# A nanobody against a Helicobacter outer membrane protein, substitution by substitution

A lysine sits on a loop of our target, a Helicobacter outer membrane protein, surrounded by aromatic and polar side chains from a nanobody. The nanobody's CDR3 loop also reaches across the neighbouring strands. All structures and binding outcomes here are computed, not measured.

Target: MRISYKILPTSLLYFFIYIESSFAARPFNTDDANIVGKNQCQLETWIEAHKYQSSEIWALPSCNFFWDIEISLGGMMGLKTNSLQFQVKKLFVDTSKKGWGIGATIGNTYNYLDIKEHSNDIYFYIPATIELLDARFIWHINVGYNIQSFRDSIWTLGIGMEVALMSNNMYIVGEVYYVRFDPVIYQIGLRTWLIKDILQLDSTYGNNFYGKNHFVSLGFRILTEKLL

Starting nanobody: QVQLQESGGGLVQAGGSLRLSCAASGSLSDYKIAGWYRQAPGKQRELVAAILLNGKAEYANSVKGRFTISRDNAANTVYLQMNSLKPEDTAVYYCNVFNPPGRFRQYDYWGQGTQVTVSS

Backbone model:
């Protein structure tokens, strides 16, 4: 049946396009309301180069094997500290199914300091995502809460946006992110698939609103096929 | 964003003492770690001493027993008392405060530095 054959490839392209709209990858701080697919893993790895502050290298592998829970275990290497990060993320509403989503994340960053000491940060946040105009505009909002080993708990807030360029292979991305005690920061950048559905590249510029801490970042996101 | 200003550097004879101060423009208690680093000409910047918010301090082996770090969170100031100074202690001394990373990146902050010169 020639007609059935032609219709089938078109339908597969629509399904792939929706799956590919999950984008709140590092180096952005604002997260999306998506998780990796069932029996799939991803790796996010990025560097940040700061003019007036220490630079960092991050890697965060994540998998979803059971209970539709994304589990991440990764870390960071920097001048002053090396870190291990553990994170669990679950969706209440899946963005990929409804064009909007909301979830919850809990995690821990354990730091090994250059002074041979350790520190802890336990964090929670609620990511929410809205896809507009057939995923041409994507908005993310994070509201978070940190429990730090040395002081009172603090609130965090993030707002991110992605604008699809030609064929949903390239995106202009931006965020504004707030953590108490730090200046409000922004990042803007480009996100592109180097290998469609497998390898994504982000390049960003960021600063605070006082203009005194320029940085650039480069990041890769690598997705697996289903492993089971 | 906190700004840090070092003071108290200068020229001193070997065996002498200096006290460095680092004044923060904001609340020092917002930062878990405050510290002093130094950089001699042609050398990499190295840790001298660091102090946690709870008062626990750590020192480089080369200065242990001679230097004392303290923080006064009410005065928003970090101090480095340097005794029994040696010519090898000659460097620019930098103040630093930071919080280790959590879920998201956190930034460290540096002062502009103060010169310490120890003559033979």
């Amino acid at each position: 049946m020639r007609i059935s054959y032609k219709i089938l490839p078109t339908s597969l392209l629509y399904f792939f396009i929706y799956i590919e709209s999950s984008f709140a990858a590092r180096p952005f701080n604002t997260d999306d309301a998506n998780i990796v697919g069932k029996n799939q893993c991803q790796l996010e790895t990025w560097i940040e180069a700061h003019k007036y502050q220490s630079s960092e290298i991050w890697a965060l592998p994540s998998c979803n094997f059971f209970w539709d829970i994304e589990i991440s275990l990764g870390g960071m290497m920097g001048l002053k500290t090396n870190s291990l990060q553990f994170q669990v993320k679950k969706l209440f509403v899946d963005t990929s199914k409804k064009g909007w989503g909301i979830g919850a994340t809990i995690g821990n960053t354990y730091n090994y300091l250059d002074i041979k000491e350790h520190s802890n940060d336990i964090y929670f946040y609620i990511p929410a995502t809205i896809e507009l105009l057939d995923a041409r505009f994507i908005w993310h909002i994070n509201v978070g809460y940190n429990i730090q080993s040395f002081r009172d708990s603090i609130w965090t807030l993030g707002i991110g946006m992605e604008v699809a360029l030609m064929s949903n292979n390239m995106y202009i991305v931006g965020e504004v992110y707030y953590v108490r005690f730090d200046p409000v920061i922004y990042q803007i950048g480009l996100r592109t698939w180097l290998i469609k559905d497998i390898l994504q590249l982000d390049s960003t510029y960021g600063n605070n609103f006082y203009g005194k801490n320029h940085f650039v970042s480069l990041g890769f996101r690598i997705l697996t096929e289903k492993l089971l | 964003q906190v700004q840090l200003q070092e003071s108290g550097g200068g020229l001193v004879q070997a065996g002498g003492s200096l006290r460095l101060s680092c004044a923060a423009s904001g609340s020092l208690s917002d930062y878990k770690i405050a510290g002093w680093y130094r950089q001699a000409p042609g050398k990499q910047r190295e840790l001298v001493a660091a102090i946690l918010l709870n008062g626990k301090a750590e020192y480089a082996n080369s200065v242990k027993g001679r230097f004392t770090i303290s923080r006064d969170n009410a005065a928003n100031t970090v101090y480095l008392q340097m005794n029994s100074l040696k010519p090898e202690d000659t460097a620019v001394y930098y103040c630093n405060v930071f919080n280790p990373p959590g879920r998201f990146r956190q930034y460290d902050y540096w002062g502009q530095g103060t010169q310490v010169t120890v003559s033979s």

Numbering is sequential along each chain, not an antibody scheme. Each variant is built on the running best and compared with it.

## p.Phe104His + p.Asp108Gly

In CDR3, Phe104 rests against the target's Asn29 and Tyr177, while Asp108 hydrogen-bonds to target Gln53 and Ser54 and forms a salt bridge with the loop lysine, Lys80. Would this pair be a gain or a loss for binding?

Result: A large predicted loss.

No reliable binding geometry emerges. Histidine is more polar than phenylalanine and glycine cannot form a salt bridge, so either could be responsible.

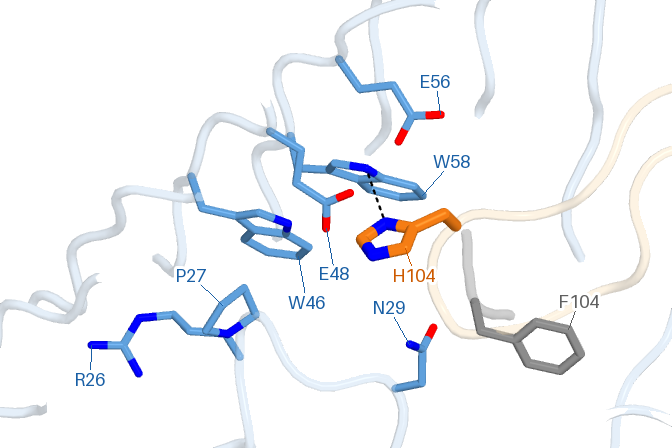
Close-up of p.Phe104His (old side chain gray, new orange), with target residues including Asn29, Glu48 and Trp58 in blue. Each close-up shows one of several predicted models, with close polar atoms joined by dashes; only those that persist from model to model count as bonds in the text.

## p.Asp30Glu + p.Arg105Gly

CDR1's Asp30 touches target Phe181. CDR3's Arg105 pairs with target Glu48 and contacts Pro27 and Asn29. Does this variant push affinity up or down?

Result: Down, by prediction.

The model cannot place it confidently. Removing arginine's charge pair seems costlier than lengthening an acid, but the two are not separated.

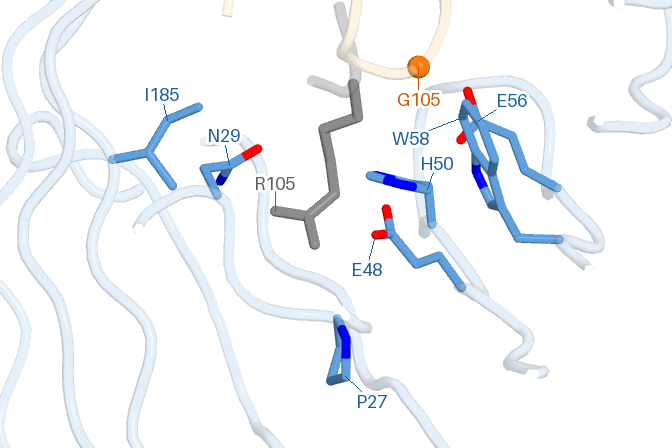
Position 105 in p.Arg105Gly, with target Pro27, Asn29 and Glu48.

## p.Asn96Gln + p.Tyr107Val

In CDR3, Asn96 hydrogen-bonds to target Lys80, and Tyr107 lies against target His50, Gln53 and Ile185. Do these substitutions improve binding?

Result: No, predicted binding stays about the same.

Gln96 only grazes Lys80, and Val107 meets target Asp182. The tyrosine ring may be dispensable, although opposing effects could cancel. Neither substitution is kept.

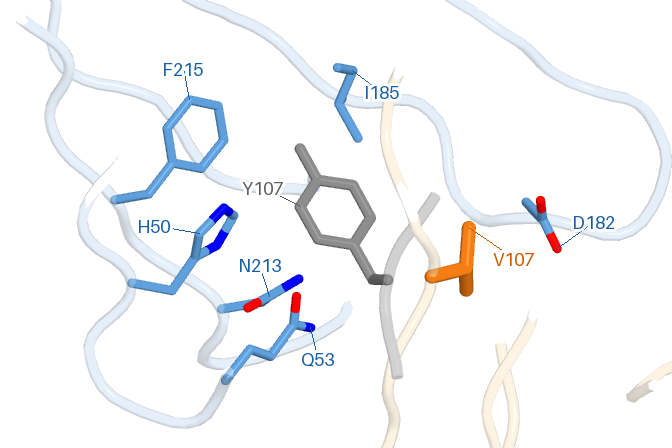
The p.Tyr107Val site, with target His50, Gln53, Asp182 and Ile185.

## p.Leu52Lys + p.Pro100Ala

CDR2's Leu52 touches target Glu117, and CDR3's Pro100 sits against target Asn111, Leu113 and Ser119. Does the variant hold on as well as before?

Result: No, it is predicted to hold on less well.

Its placement is uncertain. Lysine could in principle pair with Glu117, but alanine gives up proline's rigidity, which may help shape CDR3.

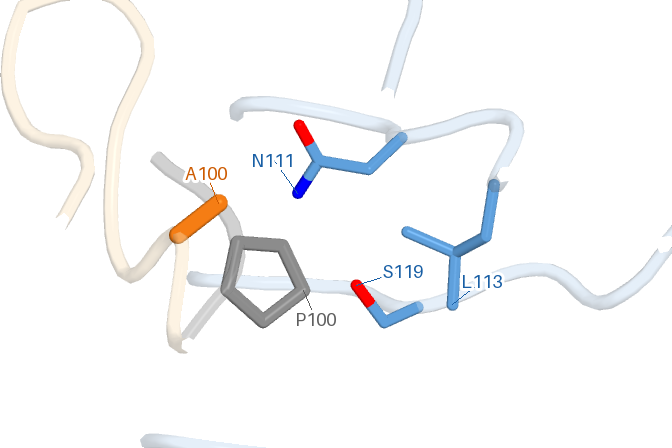
The p.Pro100Ala variant overlaid on the earlier design's pose, with target Asn111, Leu113 and Ser119.

## p.Asp30Leu + p.Arg103Tyr

Asp30 contacts target Phe181. CDR3's Arg103 lies along target Tyr123 and Tyr125 and hydrogen-bonds to the Asn29 backbone. Is this a gain or a loss?

Result: A predicted gain, and the new running best.

Leu30 keeps Phe181 and adds a backbone hydrogen bond to target Arg151. Tyr103 retains both tyrosine neighbours, reaches target Gly144 and Asn146, and hydrogen-bonds to Thr156 and the Tyr145 backbone. Leucine plausibly suits an aromatic neighbour, and tyrosine a partly polar patch; either or both may help.

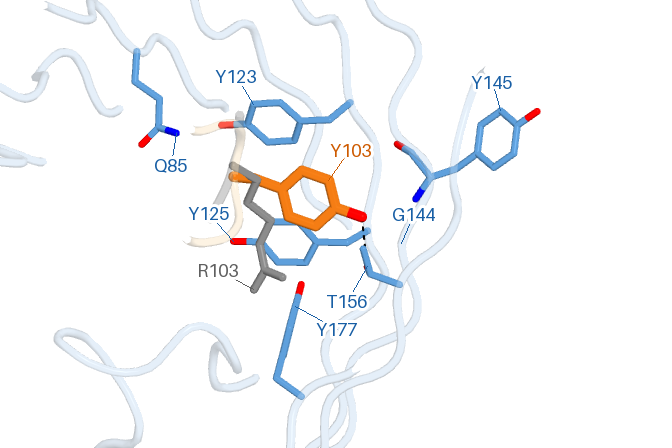
Close-up of p.Arg103Tyr among target Tyr123, Tyr125, Gly144, Tyr145 and Thr156.

## p.Ile33Met + p.Phe98Tyr

CDR1's Ile33 touches target Leu113, and CDR3's Phe98 leans on target Lys80. Which way does affinity move?

Result: Up, in the model. Both substitutions join the running best.

Met33 stays on Leu113. Tyr98 keeps Lys80 and gains a hydrogen bond to target Thr81, a plausible benefit of its hydroxyl. However, binder Lys32 also shifts, trading a salt bridge with target Asp121 for contact with Leu113 and Phe150, so the credit is unclear.

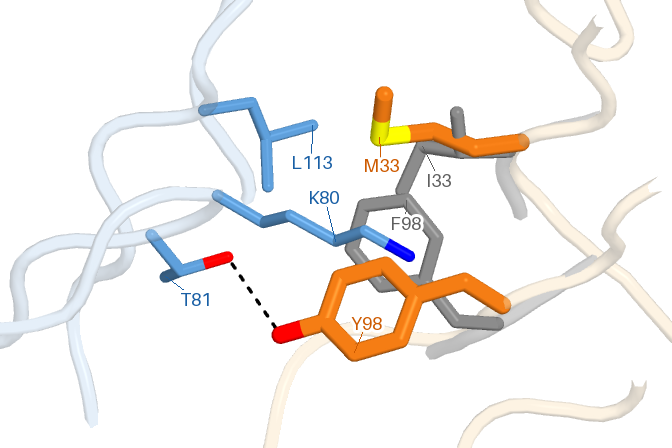
The p.Ile33Met + p.Phe98Tyr sites, with target Lys80, Thr81 and Leu113.

## p.Leu52Tyr + p.Arg105Asp

Leu52 now touches target Ile115 and Glu117. Arg105 contacts target Asn29 and Trp58 and still pairs with Glu48. Does this variant bind better?

Result: No, predicted binding is far worse.

No convincing complex forms in the model. Aspartate would face Glu48 with a like charge, fitting the earlier hint that this salt bridge matters, though the bulkier Tyr52 may contribute.

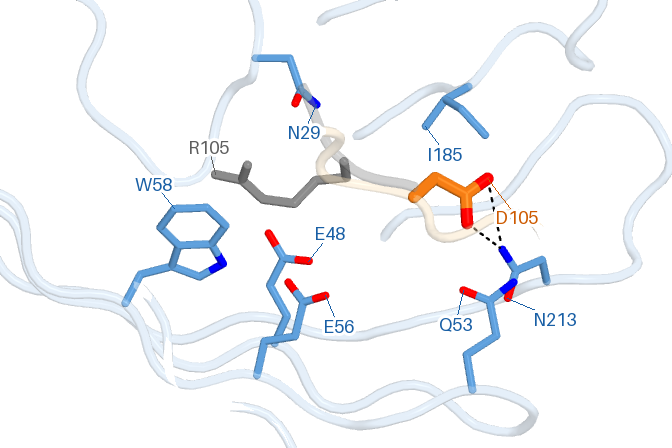
Position 105 in p.Arg105Asp, with target Asn29, Glu48, Glu56 and Trp58.

## p.Tyr107Lys

The binder's Tyr107 currently rests on target His50, Ile185 and Phe215. With lysine there, does the nanobody hold on as well?

Result: No, its predicted hold is much weaker.

Lys107 touches target Asp182 without forming a salt bridge, and binder Asn99 loses target Phe150. Since valine appeared tolerated, losing the ring is probably not the whole story. A long, charged side chain may fit poorly in this partly hydrophobic spot.

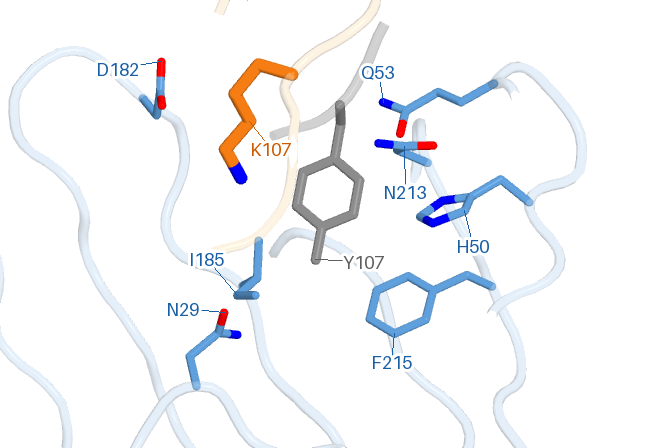
Close-up of p.Tyr107Lys, with target His50, Asp182, Ile185 and Phe215.

## p.Ile51Leu + p.Pro101Arg

CDR2's Ile51 has no consistent target contact. CDR3's Pro101 nestles against target Trp58, Met76 and Thr81, its backbone hydrogen-bonded to Asn111. Gain or loss?

Result: A large computed loss.

The model finds no dependable arrangement. Arginine is the likelier culprit, replacing a compact ring on a largely hydrophobic surface, but Leu51 is not tested alone.

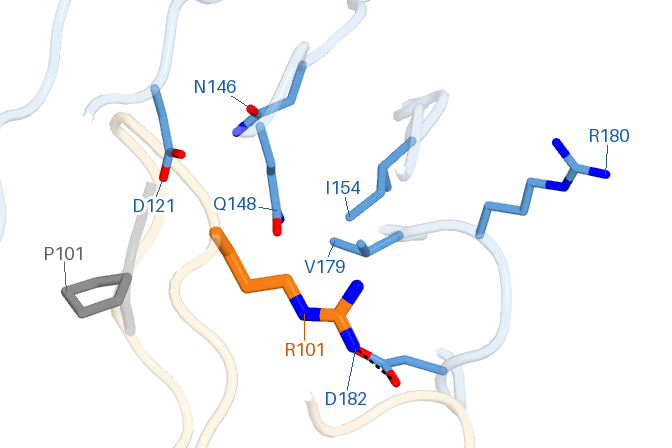
The p.Pro101Arg substitution, with target Asp121, Asn146, Gln148 and Asp182.

## p.Tyr107Thr

In the running best, Tyr107 still lies against target His50, Ile185 and Phe215. Does threonine send affinity up or down?

Result: Up, by prediction, making this the running best.

Thr107 merely brushes target Asp182. Elsewhere, binder Gln106 gains hydrogen bonds to target Ser54 and Glu56, and Gly102 regains one to Thr109, though Phe104 loses target Tyr177. A short, uncharged residue may let CDR3 settle differently, which also fits the valine and lysine results.

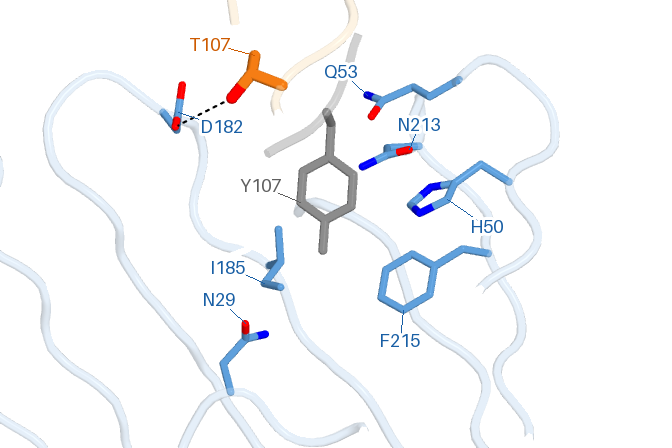
Close-up of p.Tyr107Thr, with target His50, Asp182, Ile185 and Phe215.

## p.Leu53Val + p.Gln106Leu

CDR2's Leu53 touches target Phe150. CDR3's Gln106 hydrogen-bonds to the target's Ser54 backbone and, through its own backbone, to Glu56. Is binding any better with this pair?

Result: No, it is predicted to be worse.

Val53 keeps Phe150 and Leu106 keeps the backbone bond, but the hydrogen bond to Ser54 disappears. This polar patch may prefer an amide, although the shorter Val53 could also cost something.

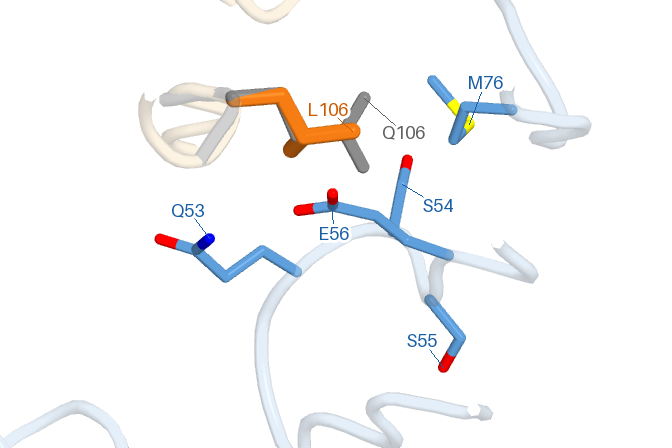
The p.Gln106Leu site, with target Gln53, Ser54, Ser55 and Glu56.

## p.Gly102Val + p.Tyr109Lys

In CDR3, Gly102's backbone hydrogen-bonds to target Gln85 and Thr109, while Tyr109 skims target Gln53, Asp182 and Pro183. Is the hold as good as before?

Result: No, the modelled hold is weaker.

Val102 loses those bonds and instead touches target Asn146, Ile154 and Val179. Binder Tyr103 loses target Gly144 and Tyr145, and Lys109 finds no lasting partner. Branched valine may distort the loop tip, though Lys109 could share the blame.

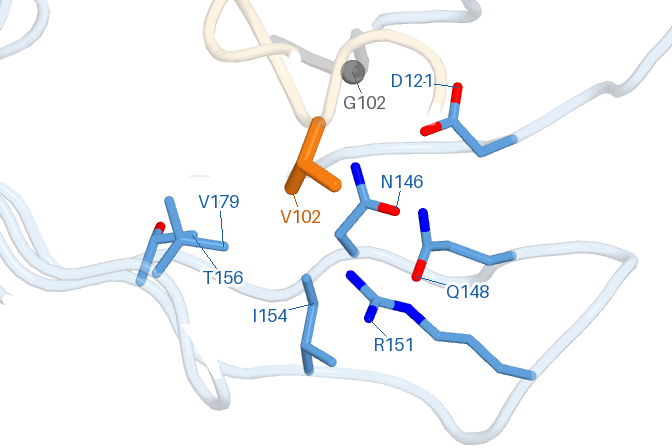
Close-up of p.Gly102Val, with target Asn146, Ile154 and Val179.

## p.Gly102Ser + p.Tyr103Asn

Gly102 bonds to target Gln85 and Thr109, and Tyr103 spans the target patch from Tyr123 to Thr156. Would changing both be a gain or a loss?

Result: Neither, by prediction, so the running best stands.

Ser102 preserves the backbone bonds and adds hydrogen bonds to target Asp121 and Asn146. Asn103 covers less surface, but touches Tyr123 and bonds to Asn146. New polar contacts may offset the missing ring.

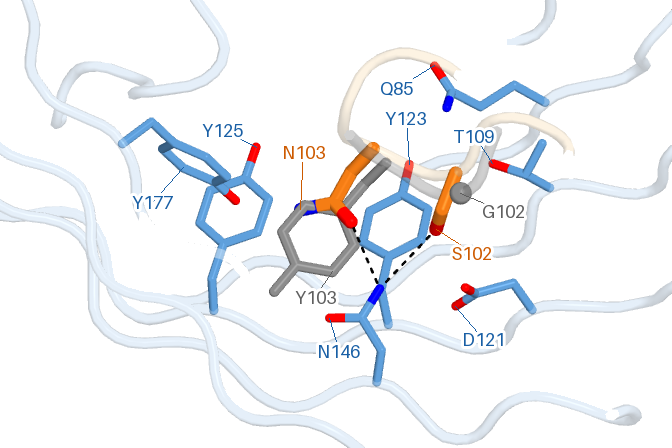
The p.Gly102Ser + p.Tyr103Asn sites, with target Gln85, Thr109, Asp121, Tyr123 and Asn146.

## p.Leu52Ser + p.Asp108Leu

Leu52 rests on target Ile115 and Glu117, and Asp108 ties together target Gln53, Ser54 and Lys80. Does affinity rise or fall?

Result: Predicted affinity falls.

Ser52 hydrogen-bonds to Glu117 but loses Ile115. Leu108 touches Gln53 and Lys80 with none of aspartate's polar bonds, and binder Asn96 also lets go of Lys80. Weakening that network is a plausible cause, as is the lost hydrophobic contact.

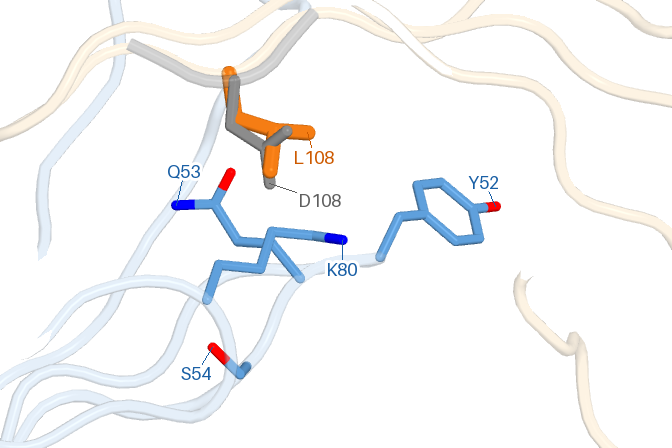
Close-up of p.Asp108Leu, with target Tyr52, Gln53, Ser54 and Lys80.

## p.Pro100Thr + p.Asp108Asn

Pro100 sits against target Thr81, Asn111 and Leu113, while Asp108 bonds to target Gln53, Ser54 and Lys80. Does this pair make a better binder?

Result: No, computed binding is far worse.

Thr100 leaves proline's partners to hydrogen-bond with target Asp121 and Gln148. Asn108, similar to aspartate in shape but uncharged, makes only glancing contacts. Lost rigidity, lost charge or both may unseat CDR3.

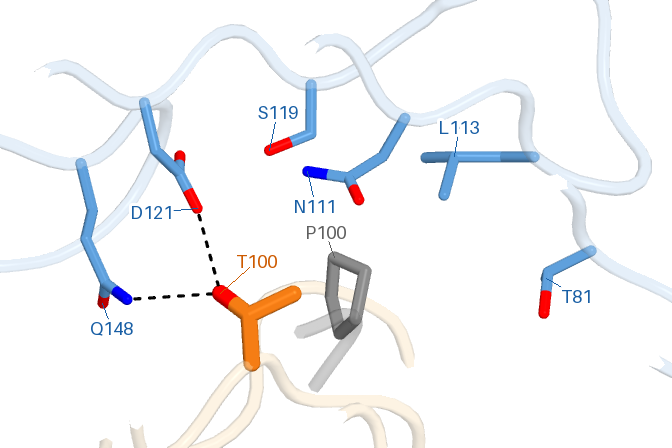
The p.Pro100Thr site, with target Thr81, Asn111, Leu113, Asp121 and Gln148.

## The final design

The best design carries p.Asp30Leu + p.Ile33Met + p.Phe98Tyr + p.Arg103Tyr + p.Tyr107Thr. It is predicted to bind far better than the start, with a confidently modelled interface.

Final nanobody: QVQLQESGGGLVQAGGSLRLSCAASGSLSLYKMAGWYRQAPGKQRELVAAILLNGKAEYANSVKGRFTISRDNAANTVYLQMNSLKPEDTAVYYCNVYNPPGYFRQTDYWGQGTQVTVSS

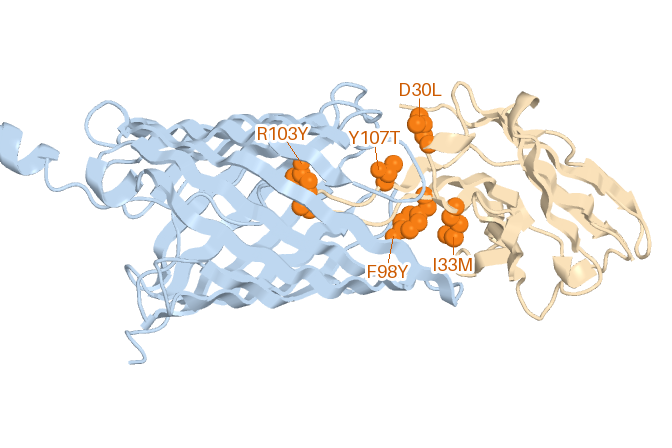
The whole final complex, with the target pale blue, the nanobody pale orange and side chains that differ from the start as orange spheres.

## What this target wants

The predictions favor an interface carried mainly by CDR3. They support keeping its charge pairs, Arg105 with target Glu48 and Asp108 with target Lys80, and its compact, rigid Pro100 and Pro101 near target Leu113 and Trp58. Every variant altering one of these fares worse, though always with a second substitution present.

They also favor tyrosine at binder position 98, beside target Lys80 and Thr81, and at 103, among the target's tyrosines, although Ser102 with Asn103 does about as well. Position 102 seems to need a small residue, 104 a hydrophobic ring and 106 a hydrogen-bonding side chain. Outside CDR3, the favored residues are hydrophobic: Leu30 against target Phe181, and Met33 and Leu52 against target Ile115.

Only position 107 is tested alone, and there the predictions prefer short, uncharged threonine to tyrosine and strongly disfavor lysine. More tentatively, they argue against an acid at 105, arginine at 101, valine at 102 and removing the charge at 108.